Sequence changes in a minibinder against a Flavobacteriales HPt domain-containing protein

The target is an HPt domain-containing protein from Flavobacteriales.

Target sequence: MNVQVSFAQYDALFGDDPGTYLEFLTKLEASLWSAKRRLGDALLLGEGQVVSDVRHALKPTLQMLGASPLVDLLFSPVHPGAEADVKSQFDQAMDLVLAAVEAKKINVE

Starting sequence of the 83-residue minibinder: DSKEEKEELKEEIEKIQKIFKKLFKKYSSDSDDADKIYKEFEKVFDKAIKDFKDNVEELEAILFELLELLVKMIEVIKENKNQ

Predicted complex (target, then binder):
């Protein structure tokens, strides 16, 4: 899956305060790591409410980053027996987003 | 799960509050949606600080909830600027 992200909307909010921007990106990174773990665990355990909760928590962030394919993946139906495949696809996409956030943190410094 | 880990989580929660208040002060004047998110943020923040949450898992859950509210505030700010 190709996941492209844009920081243009965050640049508009934080661009004149690099210190605060770096703190925000660090927290965003932590939030994305937490969501990746929670969603993956919930998929494997069949915890549908937790999946729904993480979907709703993560959607605004992914939309702000312009990561529409990942939003589509996030909300795709999960057929019985496909949980590990969906988790694997989501983990790969989230790793690309996390790498982009880390690269952005270096550039903001 | 040590006392140090709990202190670090509370410090991270306070940093998020600082970011949140900066954004609210700078961008959110005269918005009912932003005011609602601000009030909810302060209630959740108070659970961590005033209600003496001392369980690492509860503090991590509060941290995540506060980050979600921060992102919601950013989304509201963006929509207001696009008008």
């Amino acid at each position: 899956m190709n996941v492209q992200v844009s920081f243009a909307q965050y640049d508009a909010l934080f661009g004149d305060d690099p210190g605060t921007y770096l703190e925000f990106l660090t927290k965003l990174e932590a939030s994305l790591w937490s969501a990746k773990r929670r969603l993956g665990d919930a998929l494997l355990l069949g915890e549908g409410q937790v999946v729904s909760d993480v979907r709703h928590a993560l959607k605004p962030t992914l939309q702000m980053l312009g990561a529409s394919p990942l939003v589509d993946l996030l909300f795709s139906p999960v057929h019985p027996g496909a949980e590990a495949d969906v988790k694997s696809q989501f983990d790969q996409a989230m790793d690309l987003v996390l790498a982009a956030v880390e690269a952005k943190k270096i550039n903001v410094e | 799960d040590s006392k140090e880990e709990k202190e670090e989580l509370k410090e991270e929660i306070e940093k998020i509050q600082k970011i949140f208040k900066k954004l609210f002060k700078k961008y959110s004047s005269d918005s009912d949606d932003a005011d609602k998110i601000y009030k909810e943020f302060e209630k959740v923040f108070d659970k961590a600080i005033k209600d003496f949450k001392d369980n690492v898992e509860e503090l991590e859950a509060i941290l995540f909830e506060l980050l979600e509210l921060l992102v919601k505030m950013i989304e509201v700010i963006k929509e207001n600027k696009n008008q």

All structures and changes in binding described here are computed predictions, and none has been measured.

The first mutant is K78I, in helix 3 of the binder. The starting design cannot be placed reliably on the target, so the old lysine has no contacts we can assign. By the model's reckoning, the K78I variant is a stronger binder than the starting design, and it becomes the parent sequence. The complex now has a defined arrangement, with I78 against the target's Q9, L13 and M64. Leucine and methionine make this a largely greasy patch, which probably accepts a branched hydrocarbon more readily than a charged amine.

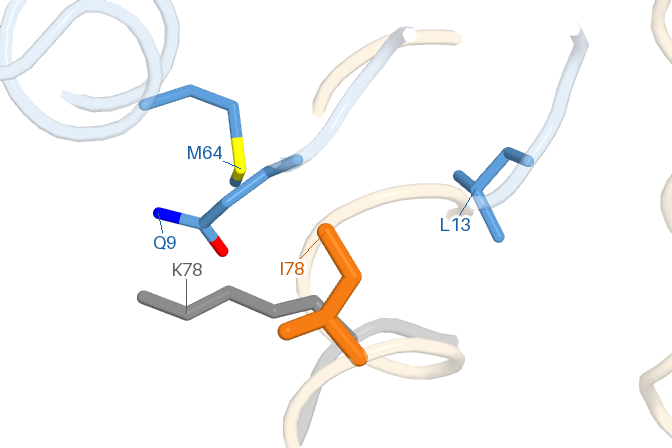
K78I beside target Q9, L13 and M64, with the old side chain in gray, the new one in orange and target residues in blue. Throughout, dashed lines are the polar contacts of just the one model drawn; the text goes by what most predictions agree on, which may be fewer bonds.

Next come K22L and Y27H, both in helix 1. Binder K22 forms a salt bridge with target D17 and a hydrogen bond to T20, while binder Y27 lies against target L13 and hydrogen-bonds to its backbone. Against the target, this form is predicted to perform worse than the parent sequence. L22 only grazes D17 and T20, and H27 stays against L13 without the hydrogen bond. Both swaps give up polar interactions, so either could account for the decline.

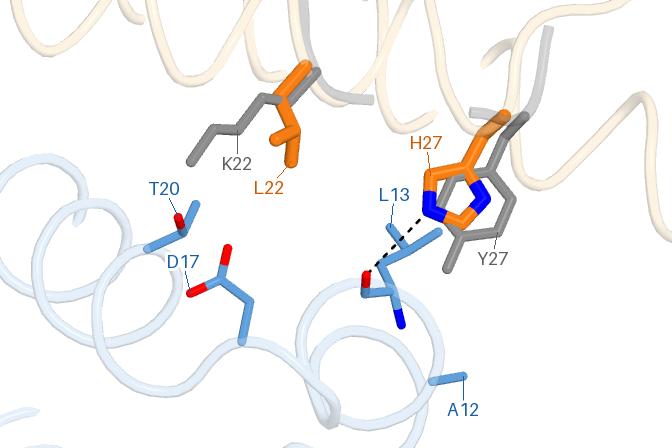
K22L and Y27H with target A12, L13, D17 and T20.

Another mutant pairs K22R with F64Y. The lysine is the partner of target D17 and T20, and the phenylalanine, in helix 3, rests on target A30, S31 and S34. The likely effect of the pair is that binding gets much weaker. The binder no longer settles into a dependable position, leaving no new contacts to inspect. Both swaps look conservative, but arginine changes the geometry of the charged group and tyrosine adds a hydroxyl that needs room and a partner.

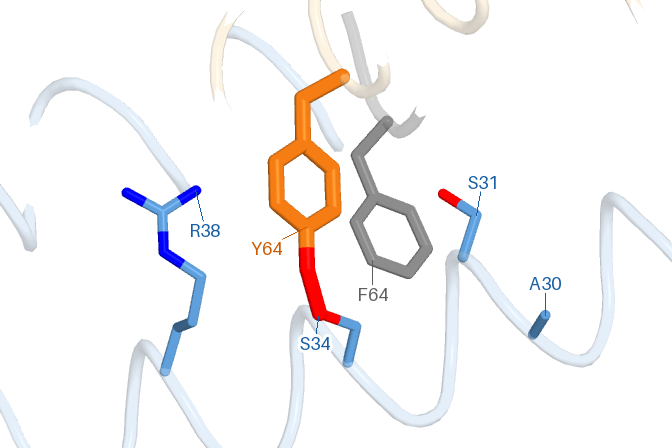
F64Y with target A30, S31, S34 and R38.

F64L, E65K and I74Q fall together in helix 3. Binder F64 touches target A30, S31 and S34, E65 has no lasting partner, and I74 nestles among target Y10, L13, F14, F24 and M64. For this mutant, predicted binding to the target is far lower, and its placement is too uncertain to interpret. A polar amide in the hydrophobic cluster around I74 is the obvious suspect, although the other two swaps may contribute.

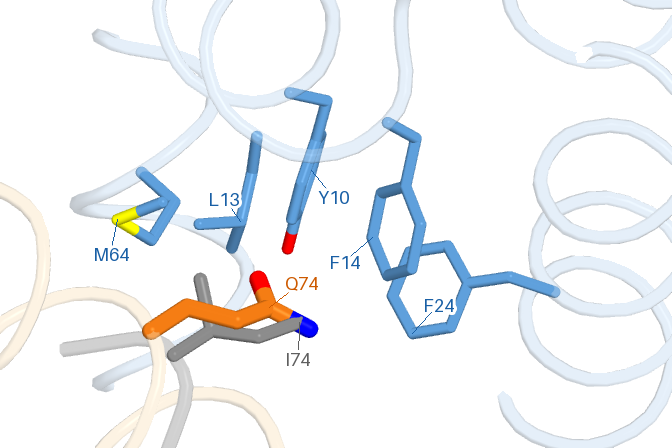
I74Q with target Y10, L13, F14, F24 and M64.

K22R appears again, now with K26L. These two helix 1 lysines meet neighboring aspartates on the target, K22 pairing with D17 and K26 with D16. Modelled binding by the variant trails that of the parent sequence by a wide margin, and no trustworthy complex emerges. Leucine cannot replace the salt bridge to D16, which may explain some of the loss. Arginine at 22 has now featured in two poor mutants, but in neither is it the only change.

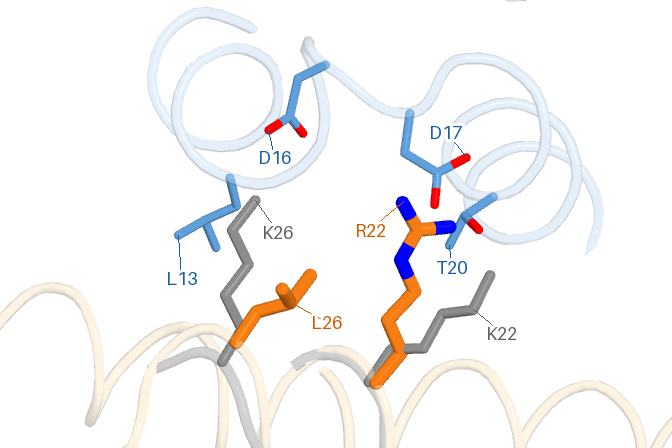
K22R and K26L, overlaid on the earlier design's pose, with target L13, D16, D17 and T20.

The next mutant combines E12R in helix 1 with E60D and I78V in helix 3. Binder E12 lies against target K27 and forms a salt bridge with it, E60 makes no consistent contact, and I78 covers target Q9, L13 and M64. By the model's reckoning, this variant is a much weaker binder than the parent sequence. Again its position is unresolved. Arginine would bring a positive charge toward K27 and valine would fill less of the hydrophobic patch, so there are at least two plausible causes.

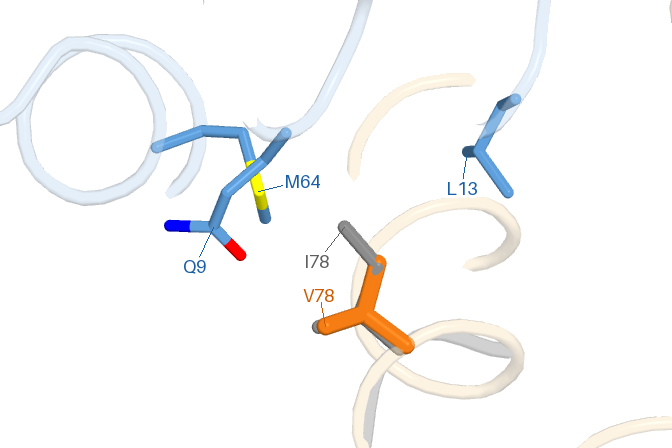
I78V, overlaid on the earlier design's pose, with target Q9, L13 and M64.

F64M and L67F lie a turn apart on helix 3. In the parent sequence, F64 sits on target A30, S31 and S34, and L67 on target K27 and S31. Against the target, the double mutant is predicted to perform far better, and both swaps join K78I in the parent sequence. F67 keeps the leucine's partners and also reaches target F24 and L28, while binder M64 lies along target R38. The larger ring probably fills hydrophobic space that leucine leaves open, and flexible methionine may fit well beside it, though their shares of the gain cannot be separated.

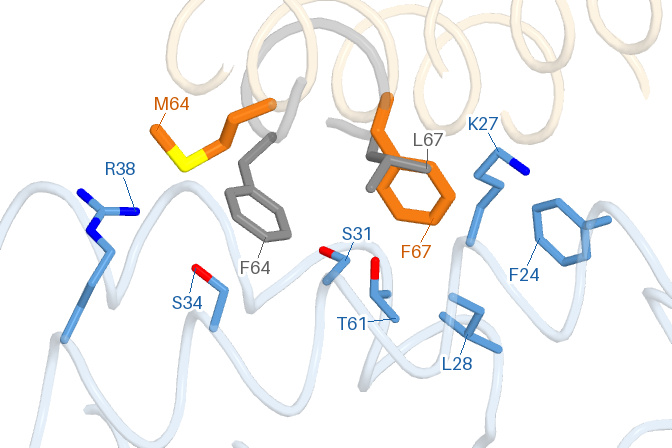
L67F and F64M with target F24, K27, L28, S31, S34, R38 and T61.

I16A is a single swap in helix 1, where the isoleucine leans on target K27. Its likely effect is that binding gets weaker. Alanine still touches K27, but its neighbors adjust. Binder E12 trades its packing against K27 for a hydrogen bond involving the backbone and comes near the like charge of target E23, which binder K15 now contacts. The bulk of isoleucine may help maintain a favorable arrangement around the target lysine.

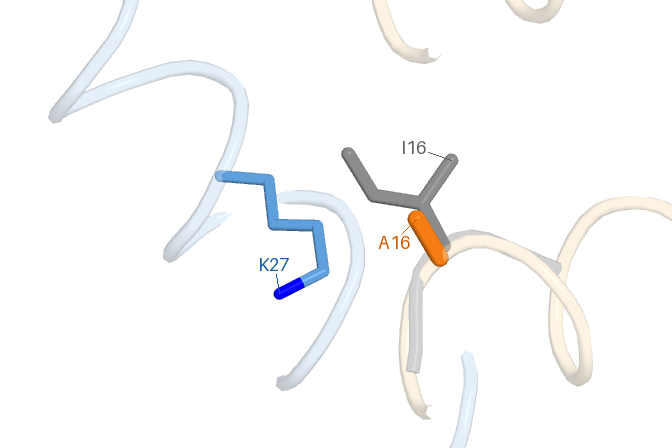
I16A with target K27.

K15R in helix 1 and E68M in helix 3 alter the rim of the interface, where K15 just brushes target E23 and K27, and E68 is in marginal contact with target A57. For this pair, computed binding is far lower. M68 sits more fully against A57, but R15 puts its positive charge close to K27. Repulsion there is a reasonable explanation, without ruling out a cost from the methionine.

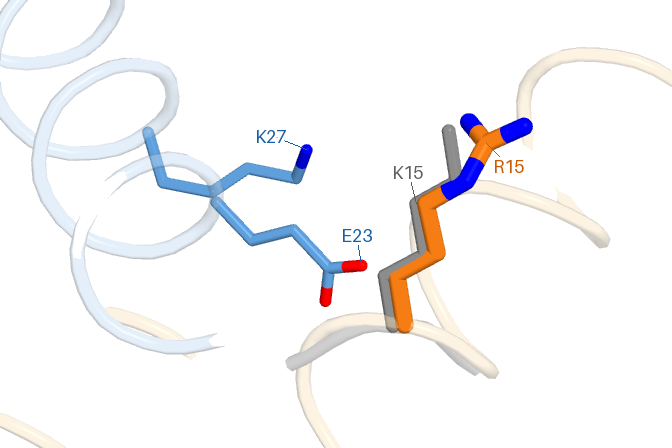
K15R with target E23 and K27.

E12R now comes alone, replacing the helix 1 glutamate that lies along target K27 and pairs with its charge. Predicted binding by the E12R variant falls far behind that of the parent sequence. The arginine hardly reaches K27, and the salt bridge is gone. Here the loss belongs to one swap, and it suggests that an acidic partner for K27 is an important part of the interface.

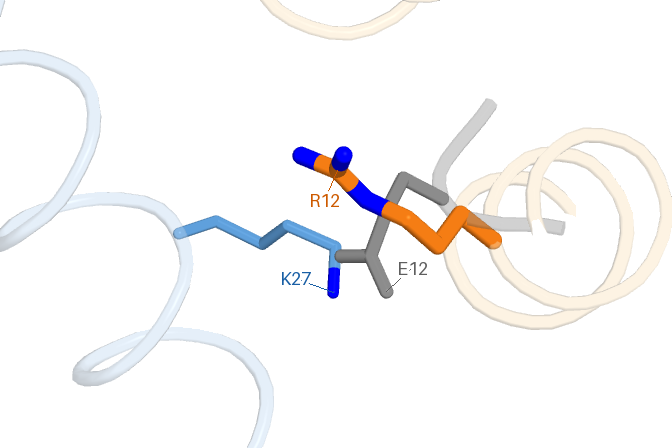
E12R with target K27.

I16W and M64Q change one residue on each contacting helix, with I16 resting on target K27 and binder M64 on target R38. By the model's reckoning, this variant binds much more weakly than the parent sequence. W16 still meets K27, Q64 hydrogen-bonds to target S31, and other contacts appear, including a salt bridge from binder E60 to target R37. However, binder E12, F67 and I78 lose their packing against target K27, F24 and L13, respectively. Such scattered changes suggest that the binder shifts, giving up hydrophobic contacts that the new interactions do not repay.

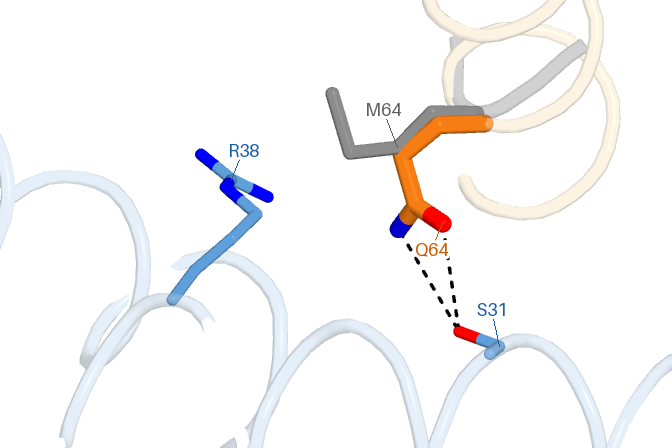
M64Q with target S31 and R38.

The following mutant carries K15E and Q17K in helix 1, with M64F in helix 3. Binder K15 skims target E23 and K27, Q17 has no regular partner, and binder M64 lies on target R38. Against the target, this form is expected to perform worse than the parent sequence. E15 gains packing and a salt bridge with K27, K17 remains unengaged, and F64 contacts target A35 and A57 instead of R38. Since the new salt bridge looks favorable, the rigid ring at 64 may be the liability, perhaps fitting less well than methionine alongside binder F67.

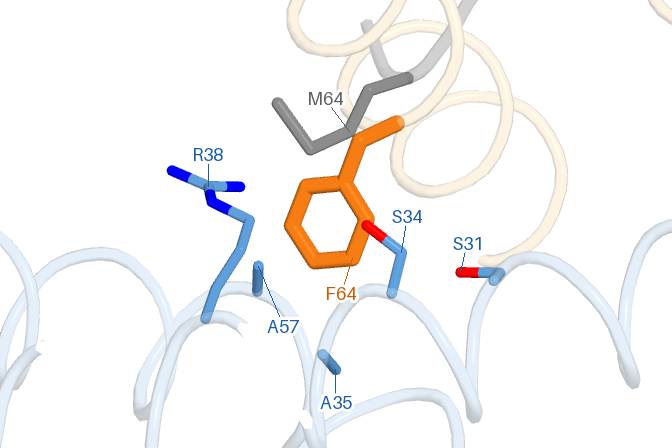
M64F with target S31, S34, A35, R38 and A57.

E57D shortens a helix 3 side chain that has no persistent contact with the target. The likely effect is that binding gets neither stronger nor weaker, and the parent sequence is kept. The aspartate finds no partner either. Binder E12 and K15 move closer to target E23, apparently with little net consequence. Keeping the same charge at a position outside the interface probably leaves little to disturb.

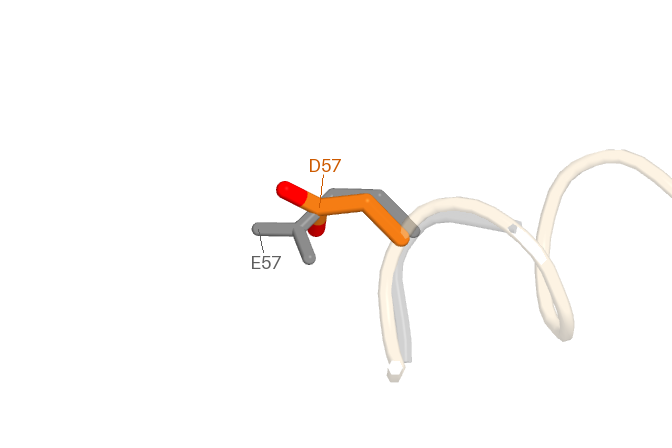
E57D, with no target residue near enough to be drawn.

K22E and L23R are adjacent in helix 1. K22 engages target D17 and T20, and L23 sits against target F14. For these swaps, predicted binding is far lower. R23 looks well connected, keeping F14, hydrogen-bonding to the backbone of target L13 and forming salt bridges with target D16 and D17. But E22 loses both of the lysine's partners and, despite some gains elsewhere, binder I19 leaves target F14 and T20 while E12 loses its packing against K27. An acid near the target's aspartates and a charge in a hydrophobic position could each cost more than the new bonds return.

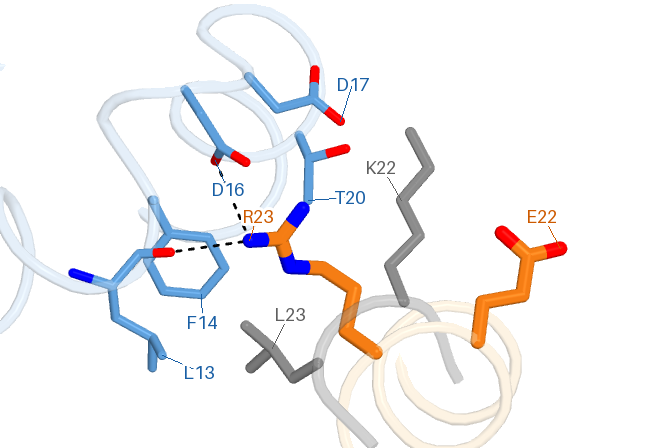
L23R and K22E with target L13, F14, D16, D17 and T20.

E68D trims the helix 3 glutamate that lightly touches target A57. Modelled binding by the E68D variant resembles that of the parent sequence, so the swap is not carried forward. Aspartate makes the same glancing contact, which suggests that the length of this acid matters little.

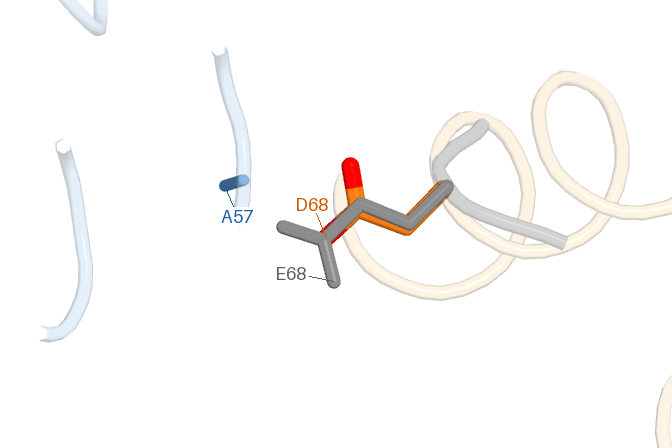
E68D with target A57.

K15E, K36R and E75M place one swap in each helix. K15 is at the fringe of target E23 and K27, K36 makes no stable contact, and E75 lies against the target's M64. By the model's reckoning, this variant is a stronger binder than the parent sequence, and all three swaps are kept. E15 packs against K27 and forms a salt bridge with it, M75 covers target P60 and M64, and R36 stays out of the interface. Binder L23, E60 and M64 pick up target L13, R37 and S34, respectively, while I19 loses target F14 and T20, and I74 loses target M64. Charge pairing at 15 and a better hydrophobic match at 75 are the probable contributors. Neither is tested alone, and the earlier mutant containing K15E shows that this salt bridge does not guarantee a gain.

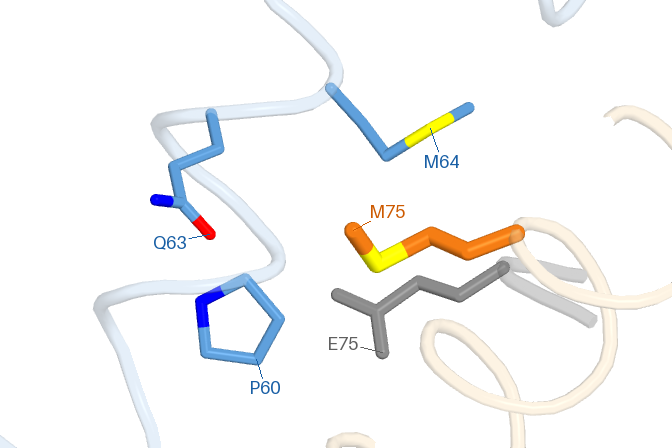
E75M with target P60, Q63 and M64.

I16L in helix 1 comes with E68K in helix 3. In the parent sequence, I16 touches target K27 and E68 now rests on target A57. Against the target, this form is predicted to perform on a par with the parent sequence, which stays unchanged. L16 preserves the K27 contact, K68 reaches target P60 as well as A57, and binder V71 gains target T61. The added contacts bring no clear benefit, and both swaps seem to be tolerated, unless their effects cancel.

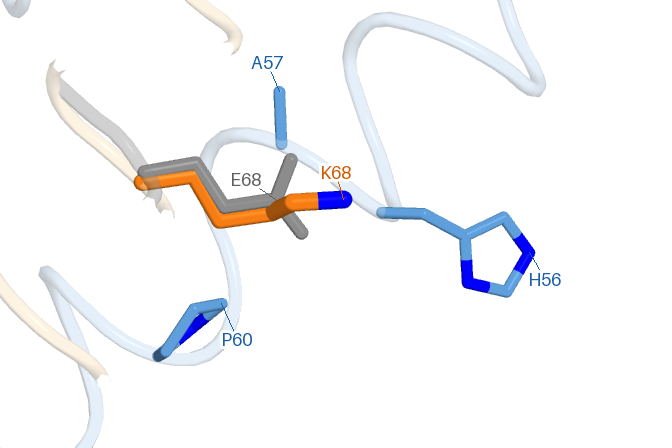
E68K with target H56, A57 and P60.

The best design overall carries K15E, K36R, F64M, L67F, E75M and K78I. It has a confidently modelled interface and is predicted to bind far better than the starting design.

Final sequence: DSKEEKEELKEEIEEIQKIFKKLFKKYSSDSDDADRIYKEFEKVFDKAIKDFKDNVEELEAILMELFELLVKMIMVIIENKNQ

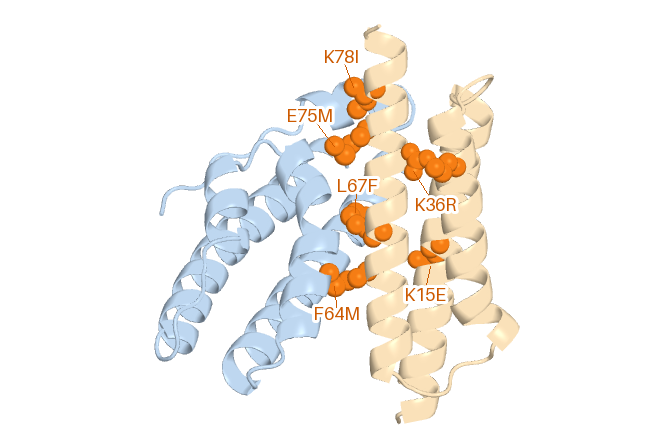
The whole final complex, with the target in pale blue, the binder in pale orange and side chains that differ from the start as orange spheres.

For this target, the predictions favor a long hydrophobic face on binder helix 3. An aromatic F67 reaches target F24 and L28, accompanied by a flexible methionine at 64 against target S34, A35, R38 and V54. Binder L70 meets target F24, and I74 sits among target Y10, L13, F14 and F24. Binder V71 and M75 cover target P60 and M64. At 78, isoleucine is preferred to lysine, a gain shown by a single swap.

On helix 1, they favor charges that complement the target on either side of a nonpolar middle. Binder E12 and E15 pair with target K27, supported by a medium-sized aliphatic residue at 16, while binder K22 and K26 pair with target D17 and D16. Binder L23 covers target L13 and F14, and Y27 adds a hydrogen bond to the L13 backbone.

The clearest things to avoid are arginine at 12 and alanine at 16, each predicted to weaken binding by itself. Combined swaps also argue, less directly, against arginine at 15, replacing K22, K26 or Y27, and putting polar or charged side chains at 23, 64 or 74. Positions 57 and 68 accept a shorter acid with little predicted change, and extra polar contacts appear to be a poor trade when they disturb the hydrophobic packing or the existing charge pairs.